# Substitutions in an antibody Fv against the chaperone NapD

The target is the chaperone NapD from Aeromonadaceae.

Target sequence: MTEHEWHVASLVVYCRPEHMQAAMDAITRLEGVEVPVSSDQGKLVVAIEGPSKRGVVDAIDRIALLDGILSTTLIYHEFAELEAGEEQQ

Starting Fv, numbered sequentially along each chain: VH: QVQLVQSGAEVKKPGASVKVSCKASGYISPRTAINWVRQAPRQGLEWMGMISLKLPLIRYAQKFKDRVTMTRDTSTSTVYMELSSLRSEDTAVYYCARNESWLPIASLAYWGQGTLVTVSS VL: DIVMTQTPLSLSVTPGQPASISCRSSESLVRDSGDTLLYWYLHKPGQPPQLLIYLLDFRASGVPDRFSGSGSGTDFTLKISRVEAEDVGVYYCMQGVEEPPTFGGGTKVEIK

Structure prediction before any mutation:
């Protein structure tokens, strides 16, 4: 068993206003994902964290495919390599 | 509710070191980091580096990398910035600043009250 | 390092009138992703700096809607639609595109 990574990222998501609540509900059900900022015009900020780059990319791809999503734009993506057991608690 | 409280003002002689503390309260996550920014008299703001509150991630500005050390105490949610080999031009107010957990690390959303460090012979 | 140049150095404004502050970067602040990592801070007398605008045009929490950010590429503007007494202080732009993040030299806003 090797050490693992922890990834943190955020993105701007634009969606049609009439789809926004359904999109936010779907986004927040994704593991390690939250929507800390939203506006009435369909502008969302989405925060993602998790153990792998693949998981972050998969979450972004799933978000991009939701009904009413017009674009997704990555703000930042950082990661750190964790020592064994460091993030388990 | 995010609050950053820094240690008090210090007076140092050239060649000494100074260690400034910054205690963070409020929500802390792997996305959260403390940045250090200073402002010398009649000058602008200057970024010195950052340390993540939860991840093993530290970055130093190239200008300071030989003289600055940042550490943290996770049990007290406190970070420390130590600047060594002090010179008169290091006289400045030193701020710690924290990002929103959804913004890049250098997005300085919350600021401590500042710590004046005076270096004089 | 990306150089941030602010104009004017100071601004004296009659209460209730608009104010406009300019910031120019030596390199584009638009990431490949399309985001513009440009921030505005206000440093009021006797207080630590406070974040006003992030990511070009997002207002930080609690910041009145009379503040707005705009711009593209290398040219950015902070506008205050109606200056109030509490808006006095030094305004700084900052880029977050590359390390080290760098600040403009500041624009002092005073009430006339």
């Amino acid at each position: 068993m090797t050490e693992h990574e922890w990834h943190v990222a955020s993105l701007v998501v634009y969606c049609r206003p009439e789809h926004m609540q359904a999109a936010m509900d779907a986004i927040t059900r994704l593991e390690g994902v939250e929507v800390p900022v939203s506006s009435d015009q369909g502008k969302l900020v989405v925060a993602i964290e998790g153990p792998s780059k693949r998981g972050v990319v998969d979450a972004i791809d799933r978000i991009a495919l939701l009904d009413g999503i017009l674009s997704t734009t990555l703000i930042y993506h950082e990661f750190a390599e964790l020592e064994a057991g460091e993030e388990q608690q | 509710q995010v609050q950053l409280v820094q240690s008090g003002a210090e007076v140092k002689k050239p060649g000494a070191s100074v260690k400034v503390s910054c205690k963070a309260s409020g929500y802390i996550s792997p996305r959260t980091a403390i940045n250090w920014v200073r402002q010398a008299p009649r000058q602008g703001l200057e970024w010195m580096g950052m340390i993540s509150l939860k991840l093993p991630l530290i970055r130093y500005a190239q200008k300071f990398k030989d003289r600055v050390t940042m550490t943290r105490d996770t049990s007290t949610s406190t970070v420390y910035m130590e600047l060594s080999s002090l010179r008169s031009e290091d006289t400045a107010v030193y701020y710690c600043a924290r990002n929103e957990s959804w913004l890049p690390i250098a997005s300085l959303a919350y600021w401590g009250q500042g710590t004046l460090v005076t270096v004089s012979s | 390092d990306i150089v941030m140049t602010q104009t004017p150095l100071s601004l004296s404004v009659t209460p209730g009138q608009p104010a406009s502050i300019s910031c120019r970067s030596s390199e584009s602040l638009v990431r490949d992703s399309g985001d513009t990592l440009l921030y505005w801070y206000l440093h009021k007398p006797g207080q630590p700096p406070q974040l006003l605008i992030y990511l070009l045009d997002f207002r930080a929490s609690g910041v009145p809607d009379r503040f707005s950010g705009s711009g593209s590429g290398t040219d950015f503007t902070l506008k205050i639609s109606r200056v109030e007494a509490e808006d006095v202080g030094v305004y700084y732009c900052m880029q977050g595109v590359e390390e080290p993040p760098t600040f403009g030299g500041g624009t002092k806003v005073e009430i006339k």

Every structure and outcome here is a computed prediction, and none comes from measurement.

## VH P30S

With P30S in CDR-H1, predicted binding is essentially unchanged. VH Pro30 rests against target Trp6 and Glu49, whereas serine makes a hydrogen bond to Glu49. The polar contact seems to compensate for the lost packing, and the starting design remains the baseline.

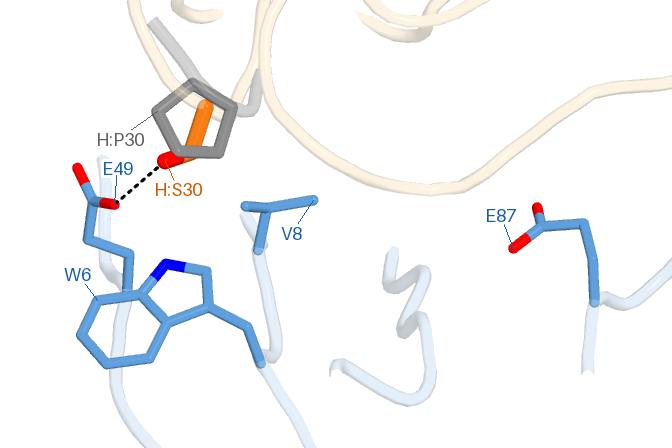
VH P30S near target Trp6, Val8 and Glu49, with the old side chain gray, the new one orange and target residues blue. Each close-up shows one of several predicted models, with close polar atoms joined by dashes; the text counts only contacts that most of the models share.

## VH P30G

The P30G candidate is expected to be a weaker binder and is not kept. Glycine has no side chain to replace the proline's contacts with target Trp6 and Glu49, and the complex cannot be modelled reliably. Since serine is tolerated, the likely problem is added loop flexibility or the lack of any side-chain contact.

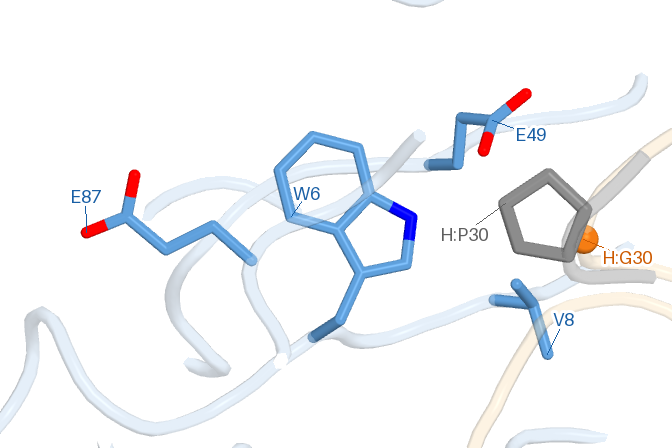
VH P30G beside target Trp6, Val8 and Glu49.

## VH L55V

L55V in CDR-H2 reduces predicted binding, so the baseline stands. VH Leu55 lies against target Trp6 and Ala80, while the valine variant has no dependable placement. Valine is also hydrophobic, but it is shorter and branches nearer the backbone, so it may not reach those partners.

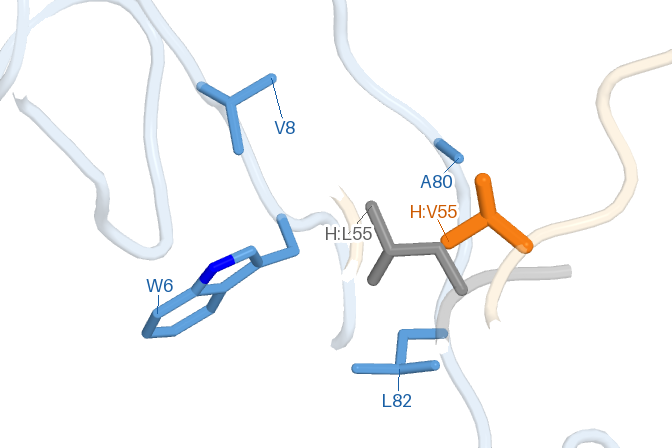
VH L55V with target Trp6, Ala80 and Leu82.

## VH L55V, W102Y and P104T

Combining L55V with W102Y and P104T in CDR-H3 gives a poorer predicted binder, which is set aside. In the baseline, VH Trp102 covers target Pro36, Val37 and Val45 and hydrogen-bonds through its backbone to target Ser10, while VH Pro104 meets target Ile75 and Tyr76. Tyrosine offers a smaller ring and threonine less rigidity, but their contacts are uncertain. L55V is already unfavorable alone, so the effect of the other two cannot be separated out.

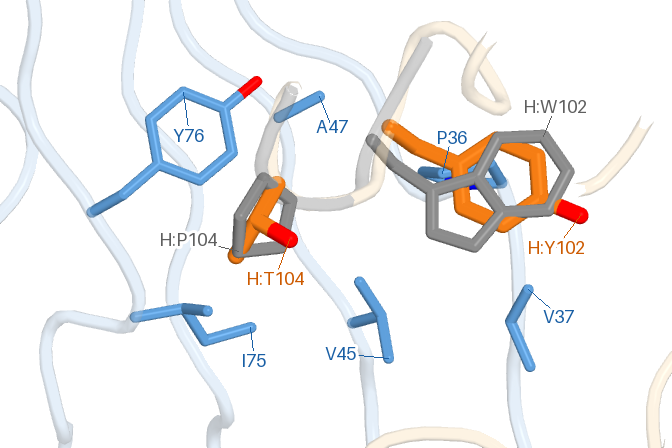
VH W102Y and P104T among target Pro36, Val37, Val45, Ile75 and Tyr76.

## VH L55F

The modelled interaction gets weaker with L55F, and leucine stays. Its contacts with target Trp6 and Ala80 give way to a poorly defined arrangement. With both a smaller and a larger hydrophobic residue falling short, this site appears to select for shape as well as nonpolar character.

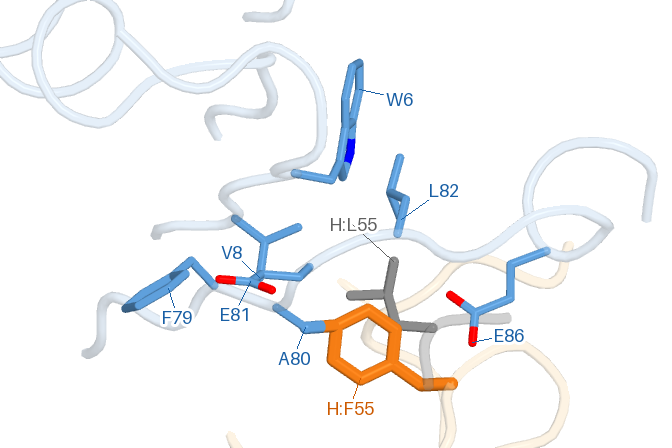
VH L55F near target Trp6, Phe79, Ala80 and Leu82.

## VH I105F

I105F in CDR-H3 is expected to make a much stronger binder. VH Ile105 only grazes target Glu78, whereas phenylalanine sits against both Glu78 and Val8. The ring probably fills space over these target strands that isoleucine leaves open, and even a glutamate offers methylene groups to lean on. VL Asp35 loses contact with target Thr73, but the balance is favorable and this candidate becomes the baseline.

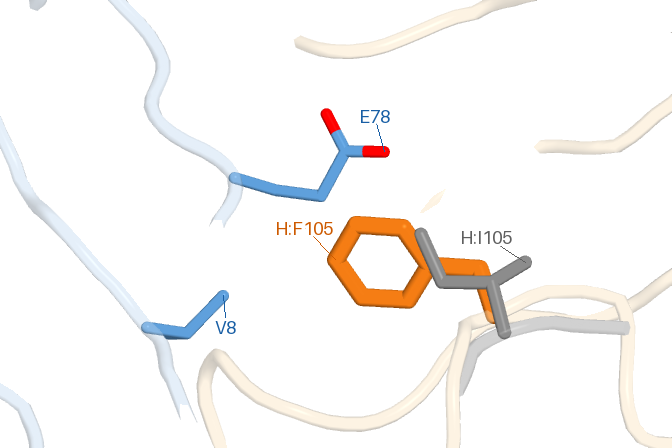
VH I105F with target Val8 and Glu78.

## VH R59W

Predicted binding is sharply reduced by R59W in CDR-H2. VH Arg59 forms a salt bridge with target Glu78, and tryptophan finds no lasting contact in its place. Losing the charge pair is the likely cause, since a neutral ring cannot complement the carboxylate in the same way. Arginine is retained.

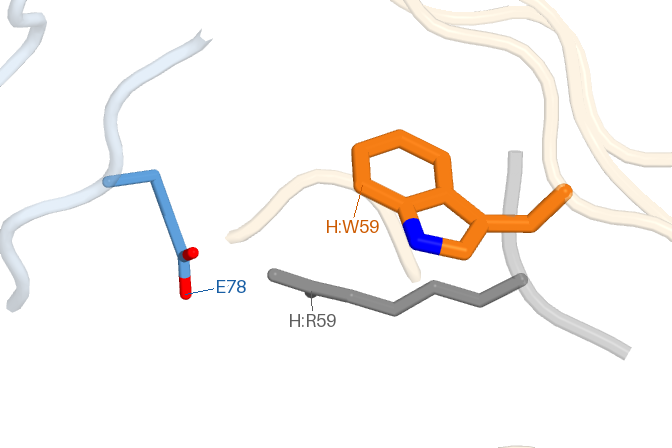
VH R59W beside target Glu78.

## VH W102D and L103F, VL F58D

The candidate carrying VH W102D, VH L103F and VL F58D is a far poorer predicted binder and is dropped. Beforehand, VH Trp102 covers target Pro36, Val37 and Val45, VH Leu103 brushes target Ser10 and Tyr76, and VL Phe58 leans on target Lys43. No trustworthy complex emerges afterwards. Exchanging aromatic rings for small charged groups plausibly strips away nonpolar packing, though no single substitution can be blamed.

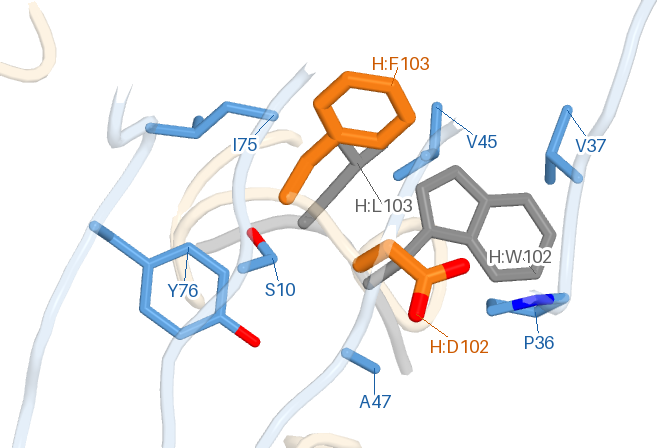
VH W102D and L103F among target Ser10, Pro36, Val37, Val45 and Tyr76.

## VL F58W

With F58W in CDR-L2, the modelled interaction gets stronger. In the baseline, VL Phe58 contacts only target Lys43; tryptophan keeps that contact and also reaches target Val12 and Val45. The larger indole seems better suited to spanning the valines and the lysine's aliphatic stem. VL Asp35 also regains target Thr73, and F58W joins the baseline.

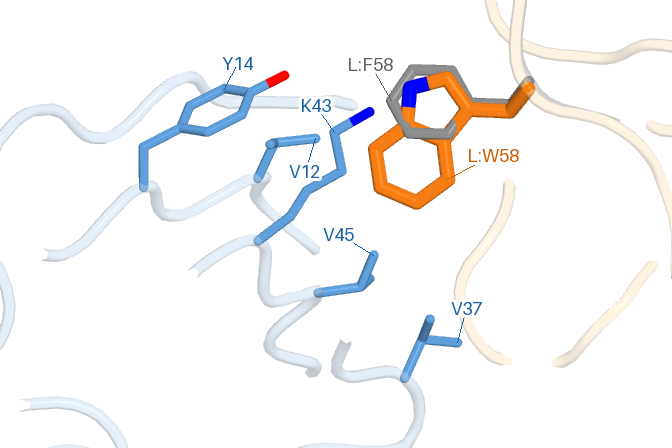
VL F58W with target Val12, Val37, Lys43 and Val45.

## VH R59Q, VL D35S and L55V

Together, VH R59Q, VL D35S and VL L55V reduce predicted binding, and none is carried forward. VH Gln59 gives up the salt bridge to target Glu78, and the shorter VL Val55 no longer holds against target Ile75. VL Ser35 trades contact with target Thr73 for a hydrogen bond to the backbone of target Leu74, while VL Arg31 loses its bond to the backbone of target Ile75. The new bond apparently cannot offset the combined losses.

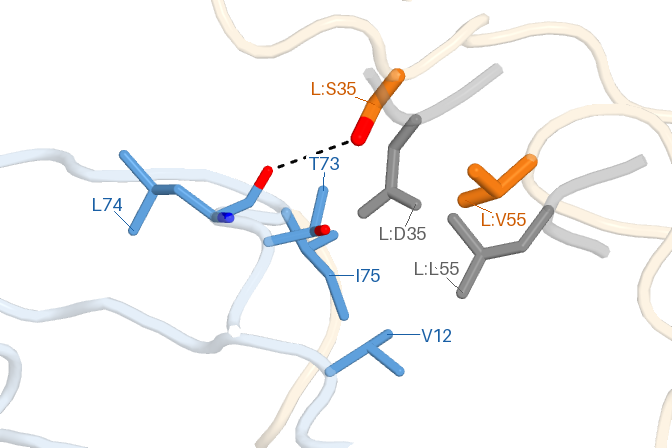
VL D35S and L55V near target Val12, Thr73, Leu74 and Ile75.

## VH L103Q

L103Q in CDR-H3 yields a much poorer predicted binder, leaving the baseline as it is. VH Leu103 makes only glancing contact with target Tyr76, and the glutamine variant cannot be positioned with confidence. Direct contacts do not explain so large an effect. Leucine may support the loop's shape in a way that a polar amide cannot.

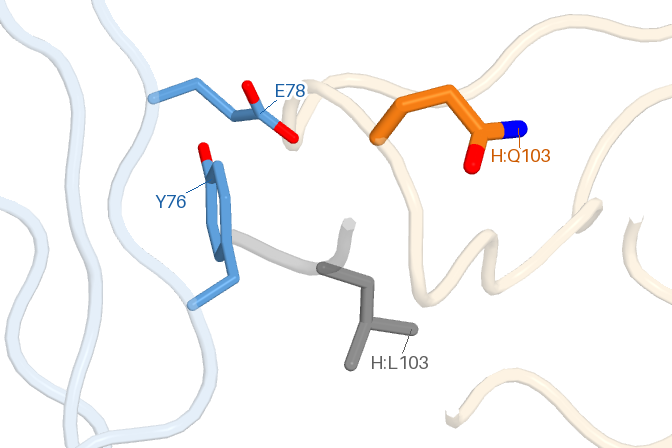
VH L103Q laid onto the earlier design's pose, with target Tyr76 and Glu78.

## VH R31N and L55W, VL R31I

The modelled interaction gets far weaker with VH R31N, VH L55W and VL R31I, so all are discarded. In the baseline, VH Arg31 lies along target Val8 and Ala47 and forms salt bridges with target Glu34 and Glu49. VH Leu55 meets target Trp6 and Ala80, and VL Arg31 hydrogen-bonds to the backbone of target Ile75. The variant's contacts are unresolved, but lost positive charge and excess bulk at VH position 55 could both contribute.

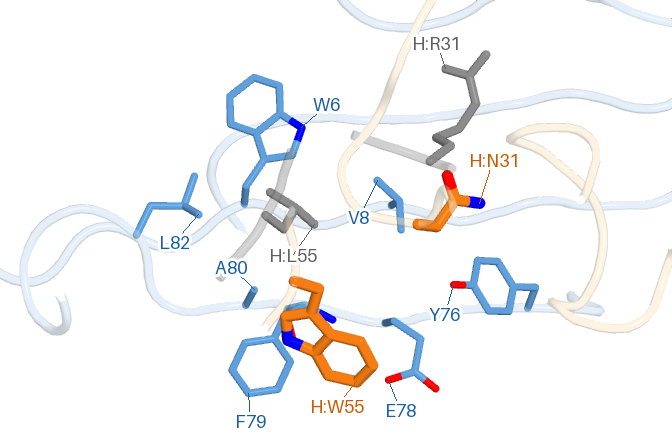
VH R31N and L55W among target Trp6, Val8, Glu78 and Ala80.

## VL W58L

The W58L candidate is expected to be a much weaker binder. Leucine keeps target Lys43 but loses Val12 and Val45. Nearby, VL Asp57 gains a salt bridge to target Lys43, VL Asp35 reaches target Val12, and VL Ser33 swaps its hydrogen bond to the target Leu74 backbone for contact with Thr73. These adjustments seem a poor replacement for the indole's broad surface, and tryptophan stays.

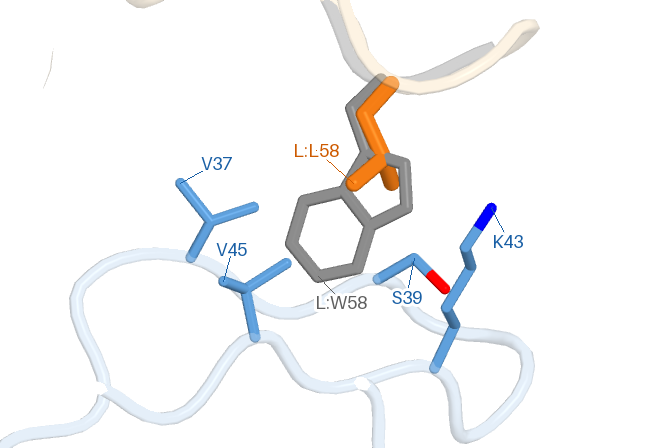
VL W58L, with the old binder laid onto the new pose, near target Val37, Lys43 and Val45.

## VH F105Y, VL R31F and L55Y

Predicted binding is greatly reduced when VH F105Y, VL R31F and VL L55Y come together, and the baseline holds. The original residues supply VH Phe105's contacts with target Val8 and Glu78, VL Arg31's bond to the target Ile75 backbone, and VL Leu55's packing against that isoleucine. The new arrangement is too uncertain to interpret. Phenylalanine cannot donate arginine's hydrogen bond, and the added hydroxyls may be costly to bury, but the individual effects are unknown.

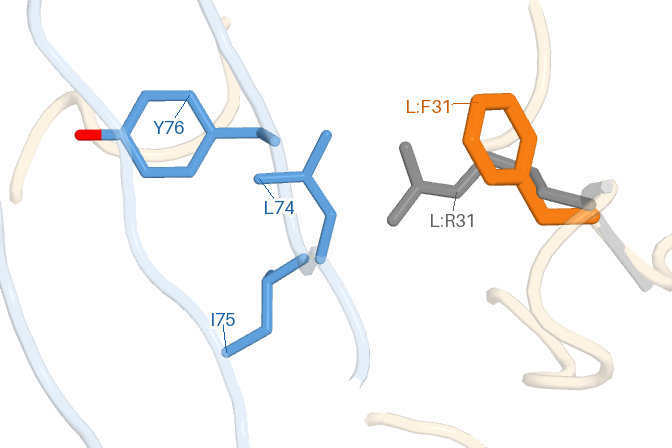
VL R31F laid onto the earlier design's pose, beside target Leu74, Ile75 and Tyr76.

## VL W58E

W58E makes a far poorer predicted binder and is not adopted. Glutamate forms a salt bridge with target Lys43 but gives up tryptophan's packing against Val12, Lys43 and Val45, and VL Asp35 loses target Thr73. Taken with the phenylalanine and leucine variants, this suggests that covering the nonpolar patch matters more than pairing with the lysine's charge.

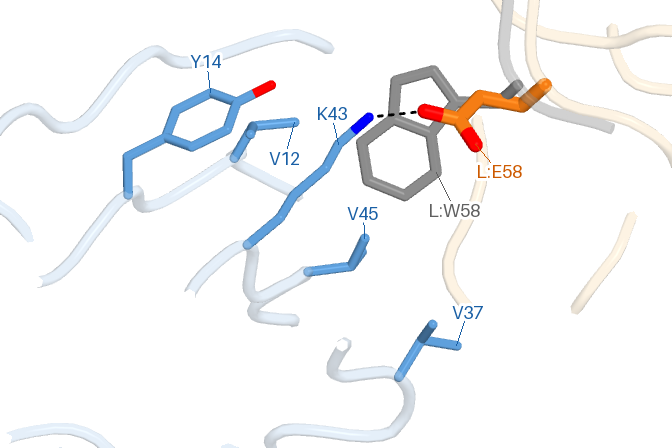
VL W58E with target Val12, Val37, Lys43 and Val45.

## VH P30H

P30H leaves the modelled interaction about as strong as before. Histidine keeps proline's packing against target Trp6, adds a hydrogen bond to it, and replaces packing against target Glu49 with a hydrogen bond. Meanwhile, VH Phe105 loses target Val8. As with serine, new polar contacts bring no clear net gain, so the baseline keeps proline.

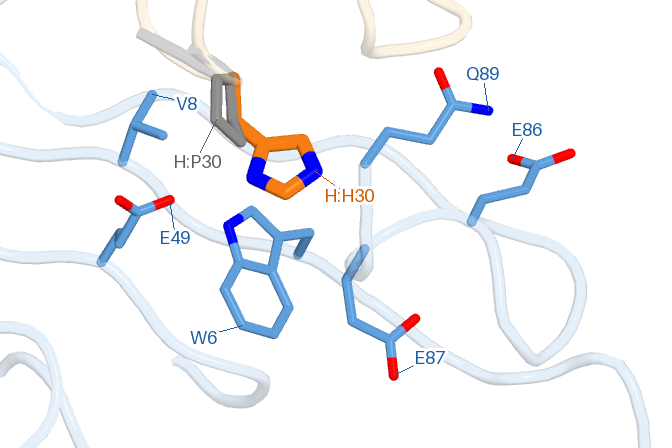
VH P30H near target Trp6, Val8 and Glu49.

## VH P56V, VL S33G and D35V

Predicted binding is improved by the combination of VH P56V, VL S33G and VL D35V, which becomes the baseline. VH Pro56 rests on target Ala80 and Leu82; valine instead lies against target Glu81 and forms a backbone-to-backbone hydrogen bond with it. VH Lys54 gains a similar bond with target Glu83, and VH Leu55 reaches target Leu82. Replacing proline frees a backbone NH and relaxes the chain, which may let CDR-H2 pair with this stretch like a strand. Packing against target Glu49 also passes from VH Pro30 to VH Arg31.

VL Gly33 loses serine's packing and hydrogen bond at target Leu74 and only skims Thr73, while VL Val35 keeps aspartate's contact with target Thr73 without its charge. The backbone pairing is a plausible explanation, but no candidate isolates any of these substitutions.

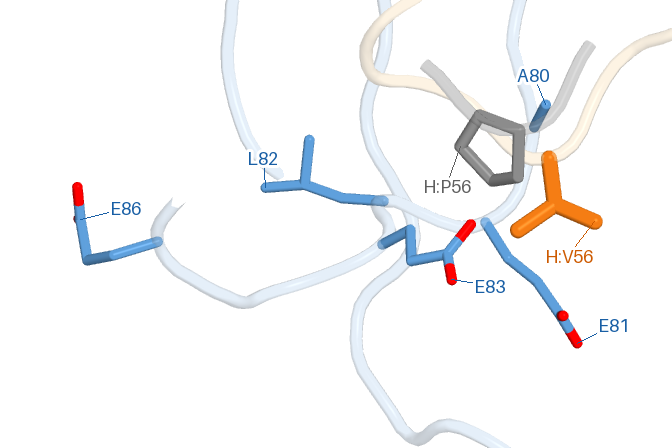
VH P56V alongside target Ala80, Glu81, Leu82 and Glu83.

## VH R31Y, V56Y and P104V

With R31Y, V56Y and P104V, the Fv is expected to be a weaker binder, and the baseline is retained. VH Tyr31 keeps arginine's packing, adds target Ala9 and hydrogen-bonds to the backbone of target Ala9 and Ile48, but loses the salt bridge to target Glu49. VH Tyr56 preserves the contacts with target Glu81 and extends to Leu82 and Glu83. VH Val104 holds target Ile75 but loses Tyr76.

Around them, VH Leu57 gains target Glu78, VH Leu103 gains target Val45, VH Phe105 shifts from target Glu78 to Tyr76, and VH Leu55 loses target Ala80. The lost charge pair or proline's rigidity may be worth more than the added contacts, although the combination leaves that open.

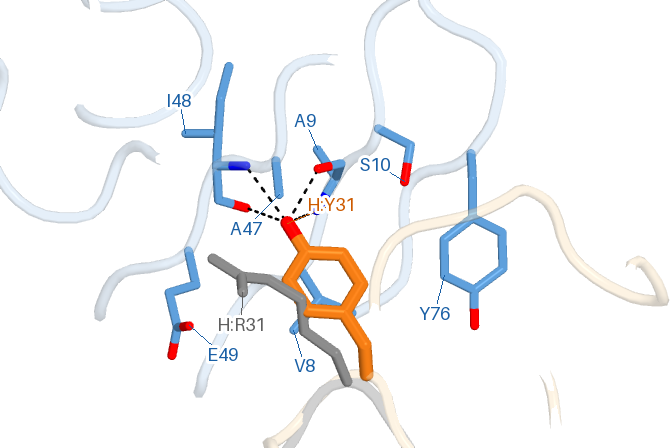
VH R31Y among target Val8, Ala9, Ala47, Ile48 and Glu49.

## The resulting design and what NapD favors

The best design carries VH P56V and I105F with VL S33G, D35V and F58W. It is expected to be a much stronger binder than the start, and its interface is modelled with confidence.

Final sequence: VH: QVQLVQSGAEVKKPGASVKVSCKASGYISPRTAINWVRQAPRQGLEWMGMISLKLVLIRYAQKFKDRVTMTRDTSTSTVYMELSSLRSEDTAVYYCARNESWLPFASLAYWGQGTLVTVSS VL: DIVMTQTPLSLSVTPGQPASISCRSSESLVRDGGVTLLYWYLHKPGQPPQLLIYLLDWRASGVPDRFSGSGSGTDFTLKISRVEAEDVGVYYCMQGVEEPPTFGGGTKVEIK

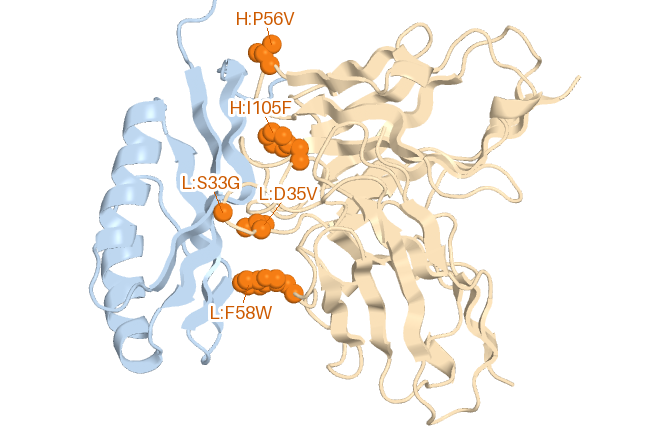
The whole final complex, with the target pale blue, the binder pale orange and side chains that differ from the start as orange spheres.

The predictions favor large aromatic side chains over NapD's strands. VL Trp58 covers target Val12, Val37, Lys43 and Val45, and outperforms phenylalanine, leucine and glutamate. VH Phe105, against target Glu78, is strongly preferred to isoleucine, even though its contact with target Val8 does not persist in the final model. VH Trp102 on target Pro36, Val37 and Val45, along with VH Pro104 and VL Leu55 on target Ile75, extends the nonpolar surface, although these are varied only in combinations.

The target's acidic residues appear to call for positive partners: VH Arg59 pairs with Glu78, VH Arg31 with Glu49 and, in the final model, framework VH Arg72 with Glu83. CDR-H2 fares best with leucine at VH position 55, and the favored combination of VH Val56, VL Gly33 and VL Val35 comes with backbone pairing to target Glu81 and Glu83. VH position 30 accepts proline, serine or histidine.

The predictions disfavor glycine at VH position 30, valine or phenylalanine at VH position 55, and glutamine in place of VH Leu103, despite that leucine's minimal contact. They also argue against giving up the arginine salt bridges or trading broad aromatic packing for a new charge pair.